Reading an antibody interface with a histidine kinase

This site on a histidine kinase from Hyphomicrobiales poses a problem of mixed chemistry. Its largely helical surface sets hydrophobic side chains among charged and polar ones, so a binder must cover greasy patches without stranding groups that need water or a hydrogen-bond partner.

The target sequence, possibly a single domain of the protein, is: MSMTPGPVIVVDDDAAVRQSLKFALELEGMNVRVYESGAELLAEPELPADGCLVVDYYMPSMNGVELMDRLRRRLVKLPAILITARATDDMRKRAAHSGFRQVIEKPLEDSTLLDSIRGVLSTPA

The starting antibody Fv is: VH: QVQLQQSGPRLVRPSQTLSLTCAISGDSISKSIYMWSWIRQSPSRGLEWLGRTHYRSRWRNDYAVSVKSRITVNPDTSRNQFTLQLNSVTPEDTALYYCARSTFIFSELTAKGFEYWGQGTLVTVSS VL: QSALTQPASVSGSPGQSITISCTGTSSNIGYYYFVNWYQQHPDKAPKVLLYEVSKRASGVSSRFSGSKSGNTASLTISGLQAEDQADYHCSSLASSRQWVFGGGTKLTVL

Predicted starting complex, target first:
Amino acid sequence: MSMTPGPVIVVDDDAAVRQSLKFALELEGMNVRVYESGAELLAEPELPADGCLVVDYYMPSMNGVELMDRLRRRLVKLPAILITARATDDMRKRAAHSGFRQVIEKPLEDSTLLDSIRGVLSTPA
Amino acid sequence: QVQLQQSGPRLVRPSQTLSLTCAISGDSISKSIYMWSWIRQSPSRGLEWLGRTHYRSRWRNDYAVSVKSRITVNPDTSRNQFTLQLNSVTPEDTALYYCARSTFIFSELTAKGFEYWGQGTLVTVSS
Amino acid sequence: QSALTQPASVSGSPGQSITISCTGTSSNIGYYYFVNWYQQHPDKAPKVLLYEVSKRASGVSSRFSGSKSGNTASLTISGLQAEDQADYHCSSLASSRQWVFGGGTKLTVL
Repeated sequence: MSMTPGPVIVVDDDAAVRQSLKFALELEGMNVRVYESGAELLAEPELPADGCLVVDYYMPSMNGVELMDRLRRRLVKLPAILITARATDDMRKRAAHSGFRQVIEKPLEDSTLLDSIRGVLSTPA
Repeated sequence: QVQLQQSGPRLVRPSQTLSLTCAISGDSISKSIYMWSWIRQSPSRGLEWLGRTHYRSRWRNDYAVSVKSRITVNPDTSRNQFTLQLNSVTPEDTALYYCARSTFIFSELTAKGFEYWGQGTLVTVSS
Repeated sequence: QSALTQPASVSGSPGQSITISCTGTSSNIGYYYFVNWYQQHPDKAPKVLLYEVSKRASGVSSRFSGSKSGNTASLTISGLQAEDQADYHCSSLASSRQWVFGGGTKLTVL
């Protein structure tokens, strides 16, 4: 039986970006949850088994790679995409080591993020 | 140039269905950055958004809570137009009806509001 | 009864500045930055002036400016001119993804 695709979980401390991403992804028919920080996400007692994480790199207190490391230590296996204003070779290496499937640099091209999310959701881990 | 041309009857009896058409020229109704809405205006309620249709992988609709039990907005890609159907009308549905296009650009996360409007159709609901 | 509250009318003399308020809630004006302003002359369709609170639509004079604080958005028209006499409407995208409008403000240029 077809399962309802899991949610897209967005973590971004910028309220304008976070809420605009929620609106944009919902227009595509996606189920979206938003968090303003890694700490807020880590406070969830349980995360869904299926879905896609979309995590901003530059966040105060806890960057996106550190958040992913903590999630993996909690055995959270959700596929994840890192978004960032500036992608360096070092950041791409650290993101890959932490288990991000892709690093996407802002500004987002029309379909790059959407296609990545759809690819994850249509082929769940 | 993009133009939105409205058509439909101007007099509708109570309990009947109000039907209006908005034909688009100069652009395609199925472009994913565009959303196609119906908005009405009356002296007592001002401007009132009724609903929209837009294409993103498939056609999707959103309707105002106040009318969602009675409204349907349908795209027609072969004629490059979209329609309003409002069922079970009462005199309170008397208004100037507009179709309008709004734009959302994902890469910029930008919503530009309703930049293009039809000419308006004054619909009277009366016996 | 509109979701957003605007004054019913405002007036000003040529050359003056006026401000029109638009007050909503945390579920609309306070939720997104998708707040728009429209100018409407008699017997014409509305024309978008500002989008995303403060961005001017193509061809709109820099005399029109916008701002937002909490649940209130404001349109300011500086250097008031006779052709500014019109109705002005604010709108906001609500958290429900529905557009809501203010009741409109009639601006009279004295």

All structures and outcomes here are computed, and no experiment supports the predicted binding. Binder residues carry H: for the heavy chain or L: for the light chain, while target residues have no prefix. Numbering runs sequentially along each chain. Each variant is compared with the parent, the best design so far.

What follows from L:Y33N in CDR-L1?

Result: The ranking is about level, and the parent stays. L:Tyr33 rests against Ala16, whereas the asparagine only grazes Gln19, and H:Arg56 loses contact with Leu27. The aromatic ring appears to contribute little here.

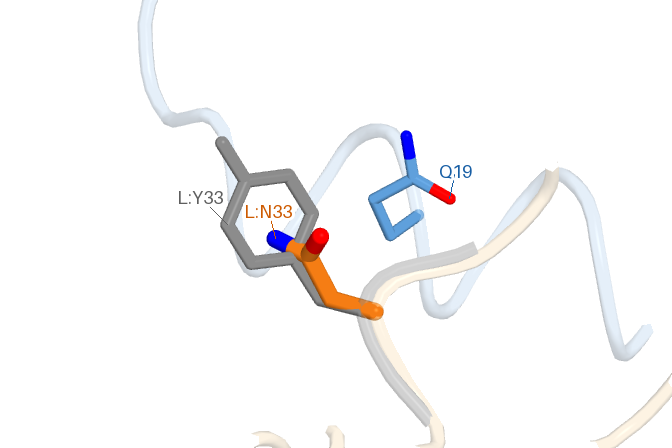
L:Y33N near Gln19, with the old binder laid onto the new pose, the old side chain gray, the new one orange and the target blue. In every panel, a dashed line is a polar contact in that particular model; the text counts only contacts that most of the models share.

How does L:R97N in CDR-L3 fare?

Result: It ranks better and becomes the parent. Arginine lies against Phe23 and Glu26; asparagine keeps the Phe23 contact and hydrogen-bonds to Glu26. New hydrogen bonds also join the L:Tyr31 backbone to Gln19 and L:Tyr32 to Lys22. A short, well-placed amide may suit this glutamate better than a long cation that forms no salt bridge.

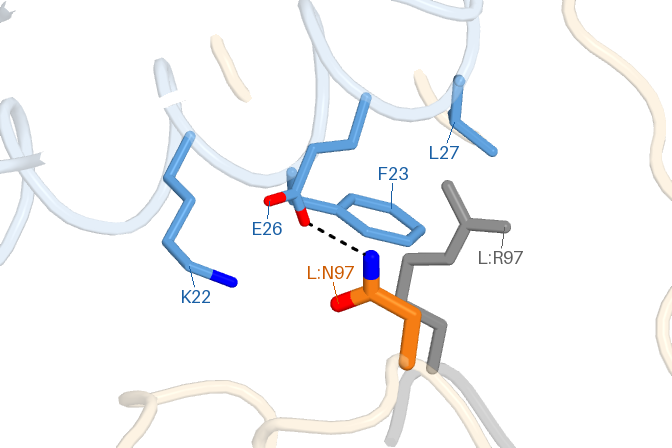
L:R97N with Lys22, Phe23, Glu26 and Leu27.

What happens when H:F106L trades a ring for a branched chain in CDR-H3?

Result: The edit is predicted to stabilize the complex and is kept. Both residues touch Ala24, Leu108 and Asp110, but leucine reaches Ser20 and Leu21 in place of Glu109 and Leu114, suggesting a closer fit against the helix. Elsewhere, H:Arg56 gains a salt bridge to Asp110 and H:Ser57 hydrogen-bonds to Glu28 and Arg118, while H:Phe104 and H:Leu109 give up some packing.

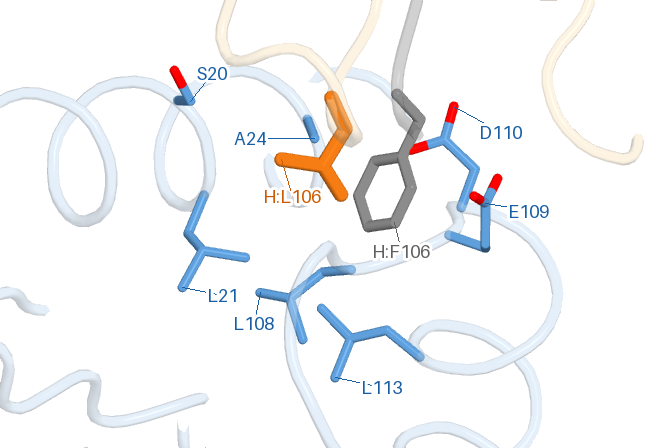
H:F106L among Ser20, Leu21, Ala24, Leu108 and Asp110.

Where does the light-chain combination L:Y31G/L:F34Y/L:L93D rank?

Result: It ranks far worse and is dropped. In the parent, L:Tyr31 leans on Lys22 and bonds through its backbone to Gln19, while L:Phe34 and L:Leu93 meet Phe23. The variant cannot be placed reliably, so its contacts are unknown. A carboxylate beside Phe23 or a loop loosened by glycine could be costly, but no single edit can be blamed.

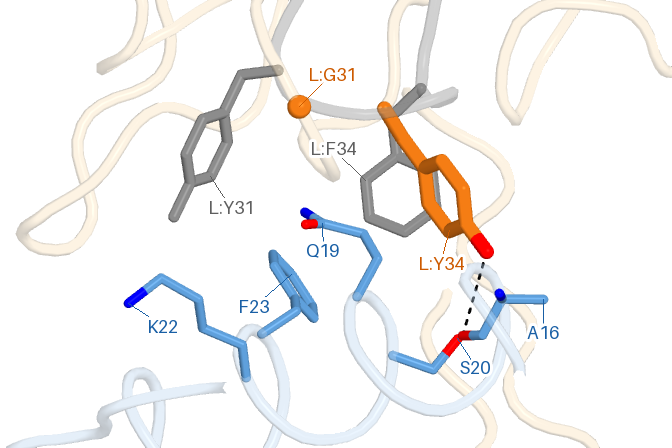
L:F34Y and L:Y31G with Ala16, Gln19, Ser20, Lys22 and Phe23.

Does removing a CDR-H3 charge with H:K112L matter?

Result: The score hardly moves, so the lysine stays. Neither side chain holds a consistent contact with the target, which probably explains the indifference.

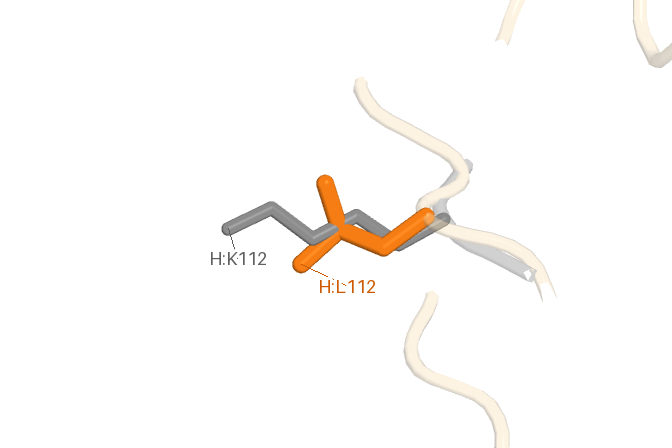
H:K112L, with no target residue near enough to draw.

What does the more hydrophobic H:S107I do in the same loop?

Result: It is predicted to destabilize the complex greatly and is set aside. H:Ser107 shares a backbone-to-backbone hydrogen bond with Leu108 in a target loop. Isoleucine touches Leu108 and Glu109 but lacks that bond, and H:Leu106 loses Ser20 and Leu21. Branching close to the main chain may disturb the way the two loops pair.

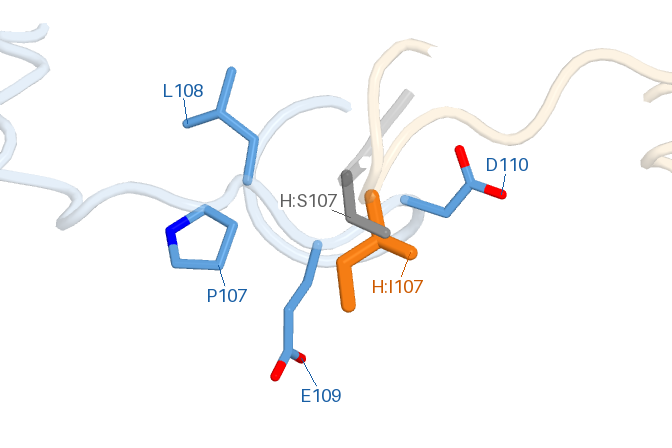
H:S107I beside Pro107, Leu108, Glu109 and Asp110.

How does H:H54V/H:R56N/H:S57Q in CDR-H2 compare?

Result: It roughly ties with the parent, which is retained. Valine loses the histidine's packing on Leu27 and its hydrogen bond to that residue's backbone. H:Asn56 keeps contact with Glu28 but gives up Leu27 and the Asp110 salt bridge. H:Gln57 bonds to Asp115 instead of Glu28 and Arg118. The contacts do not readily explain why these losses cost so little.

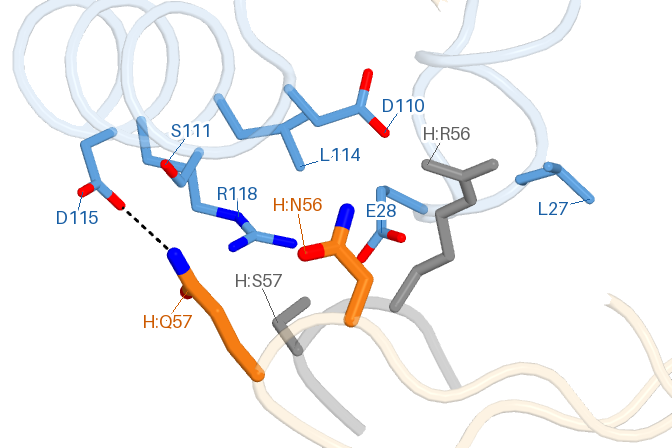
H:R56N and H:S57Q with Leu27, Glu28, Asp110, Asp115 and Arg118.

What comes of H:M35L/H:H54Y/L:Y33N, spread over CDR-H1, CDR-H2 and CDR-L1?

Result: This variant is superior by the score, and all three edits carry forward. H:Leu35 touches Leu27, where methionine also reaches Phe23. H:Tyr54 preserves the histidine's packing and hydrogen bond at Leu27. L:Asn33 keeps a backbone bond to Gln19 but sheds packing on Ala15 and Gln19, and H:Arg56 loses its Asp110 salt bridge. Since L:Y33N alone is neutral in an earlier parent, a better fit around Leu27 is plausible, though unproven.

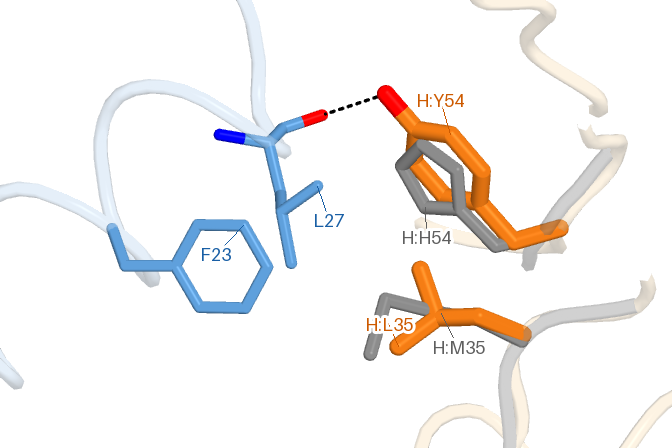
H:M35L and H:H54Y beside Phe23 and Leu27.

What is the effect of H:R56K, one cation for another in CDR-H2?

Result: The rank is essentially unchanged, and arginine remains. Here arginine forms a salt bridge with Glu28, whereas lysine simply lies against Leu27 and Glu28. This particular ion pair seems dispensable.

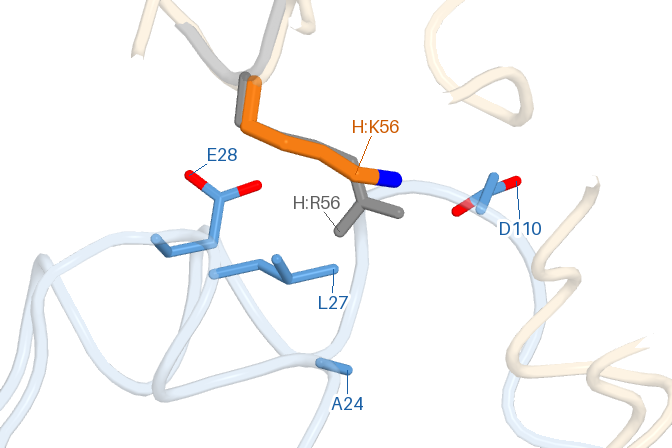
H:R56K with Ala24, Leu27, Glu28 and Asp110.

How does CDR-H3 respond to H:L106N, an amide of similar size?

Result: The variant is far inferior by the score and is discarded. Leucine nestles among Ser20, Leu21, Ala24, Leu108 and Asp110; asparagine merely brushes Ala24, Glu28 and Leu108. The bond from H:Tyr54 to Leu27 and the salt bridge from H:Arg60 to Glu28 also disappear. This largely nonpolar niche probably offers an amide little in return for shedding water.

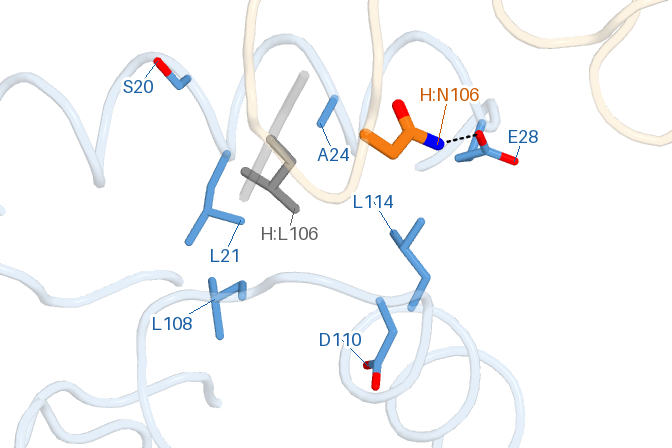
H:L106N among Ser20, Leu21, Ala24, Glu28 and Leu108.

What about L:F34S in CDR-L1?

Result: It ranks worse, so phenylalanine is kept. The ring covers parts of Gln19 and Phe23, while serine makes no lasting contact. It is presumably too short to span the gap.

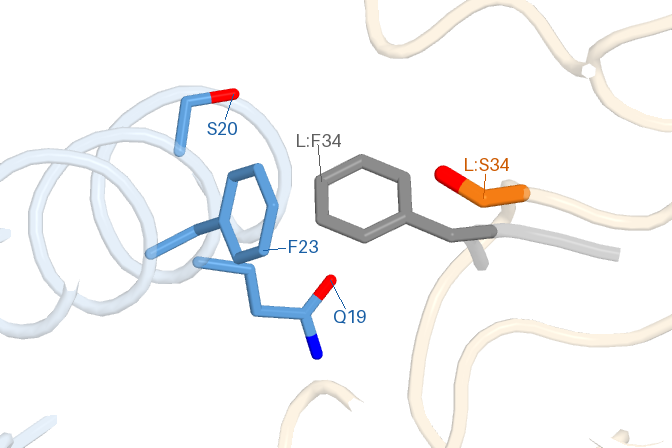
L:F34S near Gln19, Ser20 and Phe23.

Where does H:S107Y, adding a ring to CDR-H3, leave the design?

Result: It ranks far worse, and the parent stands. Tyrosine lies against Glu109 and Asp110 but lacks serine's backbone bond to Leu108. H:Tyr54 and H:Arg60 also lose their polar links to Leu27 and Glu28, respectively. As with isoleucine, added packing seems a poor exchange for main-chain pairing.

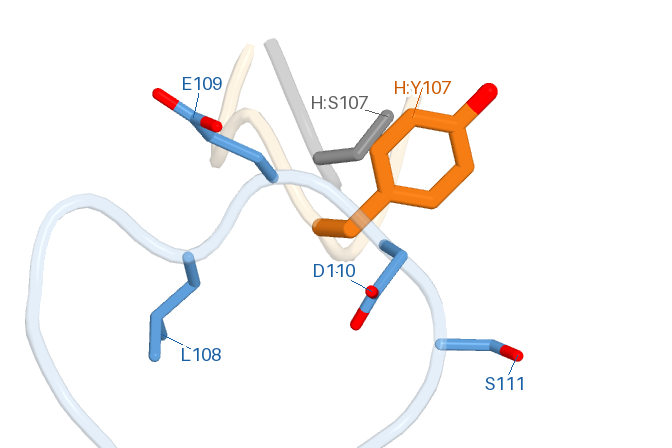
H:S107Y with Leu108, Glu109, Asp110 and Ser111, the old binder laid onto the new pose.

How do the CDR-H3 edits H:S107K/H:L109Q/H:A111L perform together?

Result: They are predicted to stabilize the complex and form the new parent. H:Lys107 preserves the Leu108 backbone bond, touches Pro107 and makes a salt bridge with Glu109. H:Gln109 adds Ser20 to the leucine's contacts with Ala16 and Val17. H:Leu111 reaches Phe23, where alanine has no persistent contact. Meanwhile L:Phe34 releases Phe23, and H:Ser57 loses its bond to Arg118. Any of the three edits could contribute to the gain.

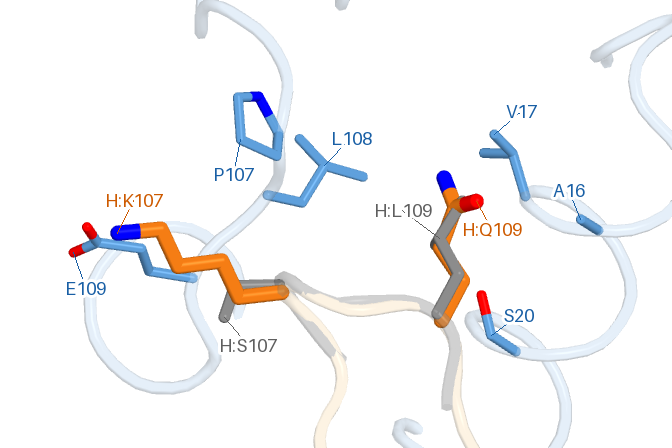
H:S107K and H:L109Q with Ala16, Val17, Ser20, Pro107, Leu108 and Glu109.

What follows from H:L35V/H:L111G/L:Y31L, across CDR-H1, CDR-H3 and CDR-L1?

Result: The set is predicted to destabilize the complex severely and is not adopted. In this parent both leucines touch Phe23, H:Leu35 also meets Leu27, and L:Tyr31 engages Gln19 and Lys22. No trustworthy arrangement emerges for the variant. Smaller side chains may leave the hydrophobic patch uncovered, but their effects cannot be separated.

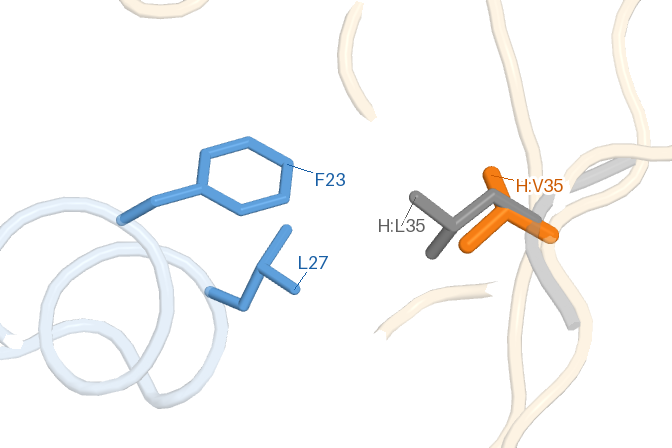
H:L35V near Phe23 and Leu27, the variant laid onto the earlier design's pose.

What happens when H:K107S alone restores serine in CDR-H3?

Result: The two designs score about alike, so lysine stays. Serine gives up Pro107 and the Glu109 salt bridge yet keeps the backbone bond to Leu108. That bond appears to matter more than the charge, and the earlier gain probably owes more to H:L109Q, H:A111L or both.

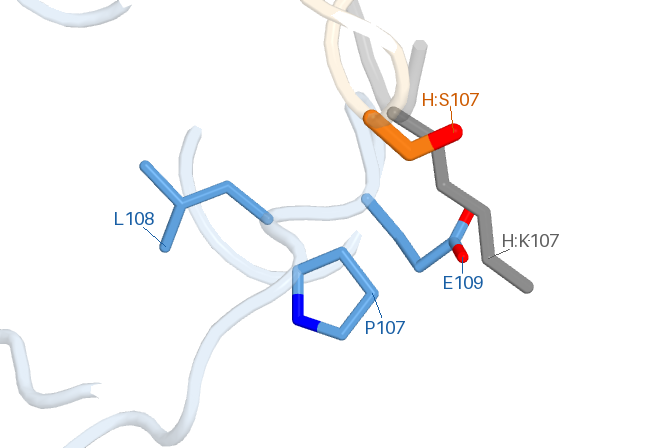
H:K107S beside Pro107, Leu108 and Glu109.

The best design overall carries H:M35L/H:H54Y/H:F106L/H:S107K/H:L109Q/H:A111L and L:Y33N/L:R97N. It ranks far better than the start, and its interface is predicted with confidence.

Its sequence is: VH: QVQLQQSGPRLVRPSQTLSLTCAISGDSISKSIYLWSWIRQSPSRGLEWLGRTYYRSRWRNDYAVSVKSRITVNPDTSRNQFTLQLNSVTPEDTALYYCARSTFILKEQTLKGFEYWGQGTLVTVSS VL: QSALTQPASVSGSPGQSITISCTGTSSNIGYYNFVNWYQQHPDKAPKVLLYEVSKRASGVSSRFSGSKSGNTASLTISGLQAEDQADYHCSSLASSNQWVFGGGTKLTVL

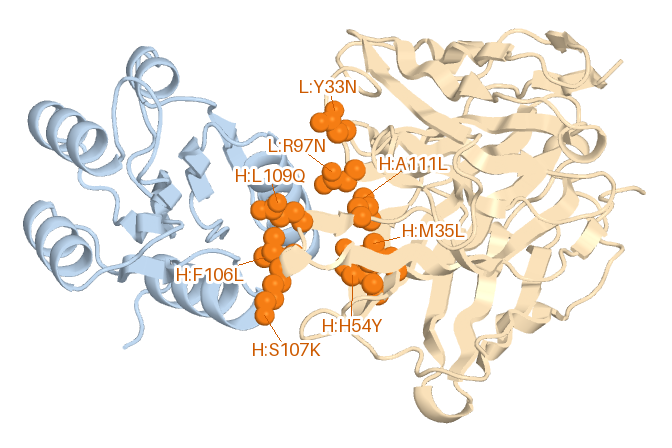
The whole final complex, with the target pale blue, the binder pale orange and side chains that differ from the start as orange spheres.

The predictions favor a binder anchored through CDR-H3. At H:106, leucine suits the niche around Leu21, Ala24 and Leu108 better than phenylalanine and far better than asparagine. H:107 needs a residue that preserves backbone pairing with Leu108: serine and lysine both do, while isoleucine and tyrosine are best avoided.

Around Phe23 and Leu27, the favored design supplies hydrophobic cover from H:Leu35, H:Tyr54, H:Phe104, H:Leu111 and L:Leu93, although none is tested alone. At the polar rim, the predictions prefer asparagine to arginine at L:97, facing Glu26, and phenylalanine to serine at L:34, beside Gln19. Salt bridges from H:56 and H:107 appear optional. The changes to avoid are a polar side chain at H:106, loss of the Leu108 backbone bond and, more tentatively, shrunken or charged side chains in place of the leucines around Phe23.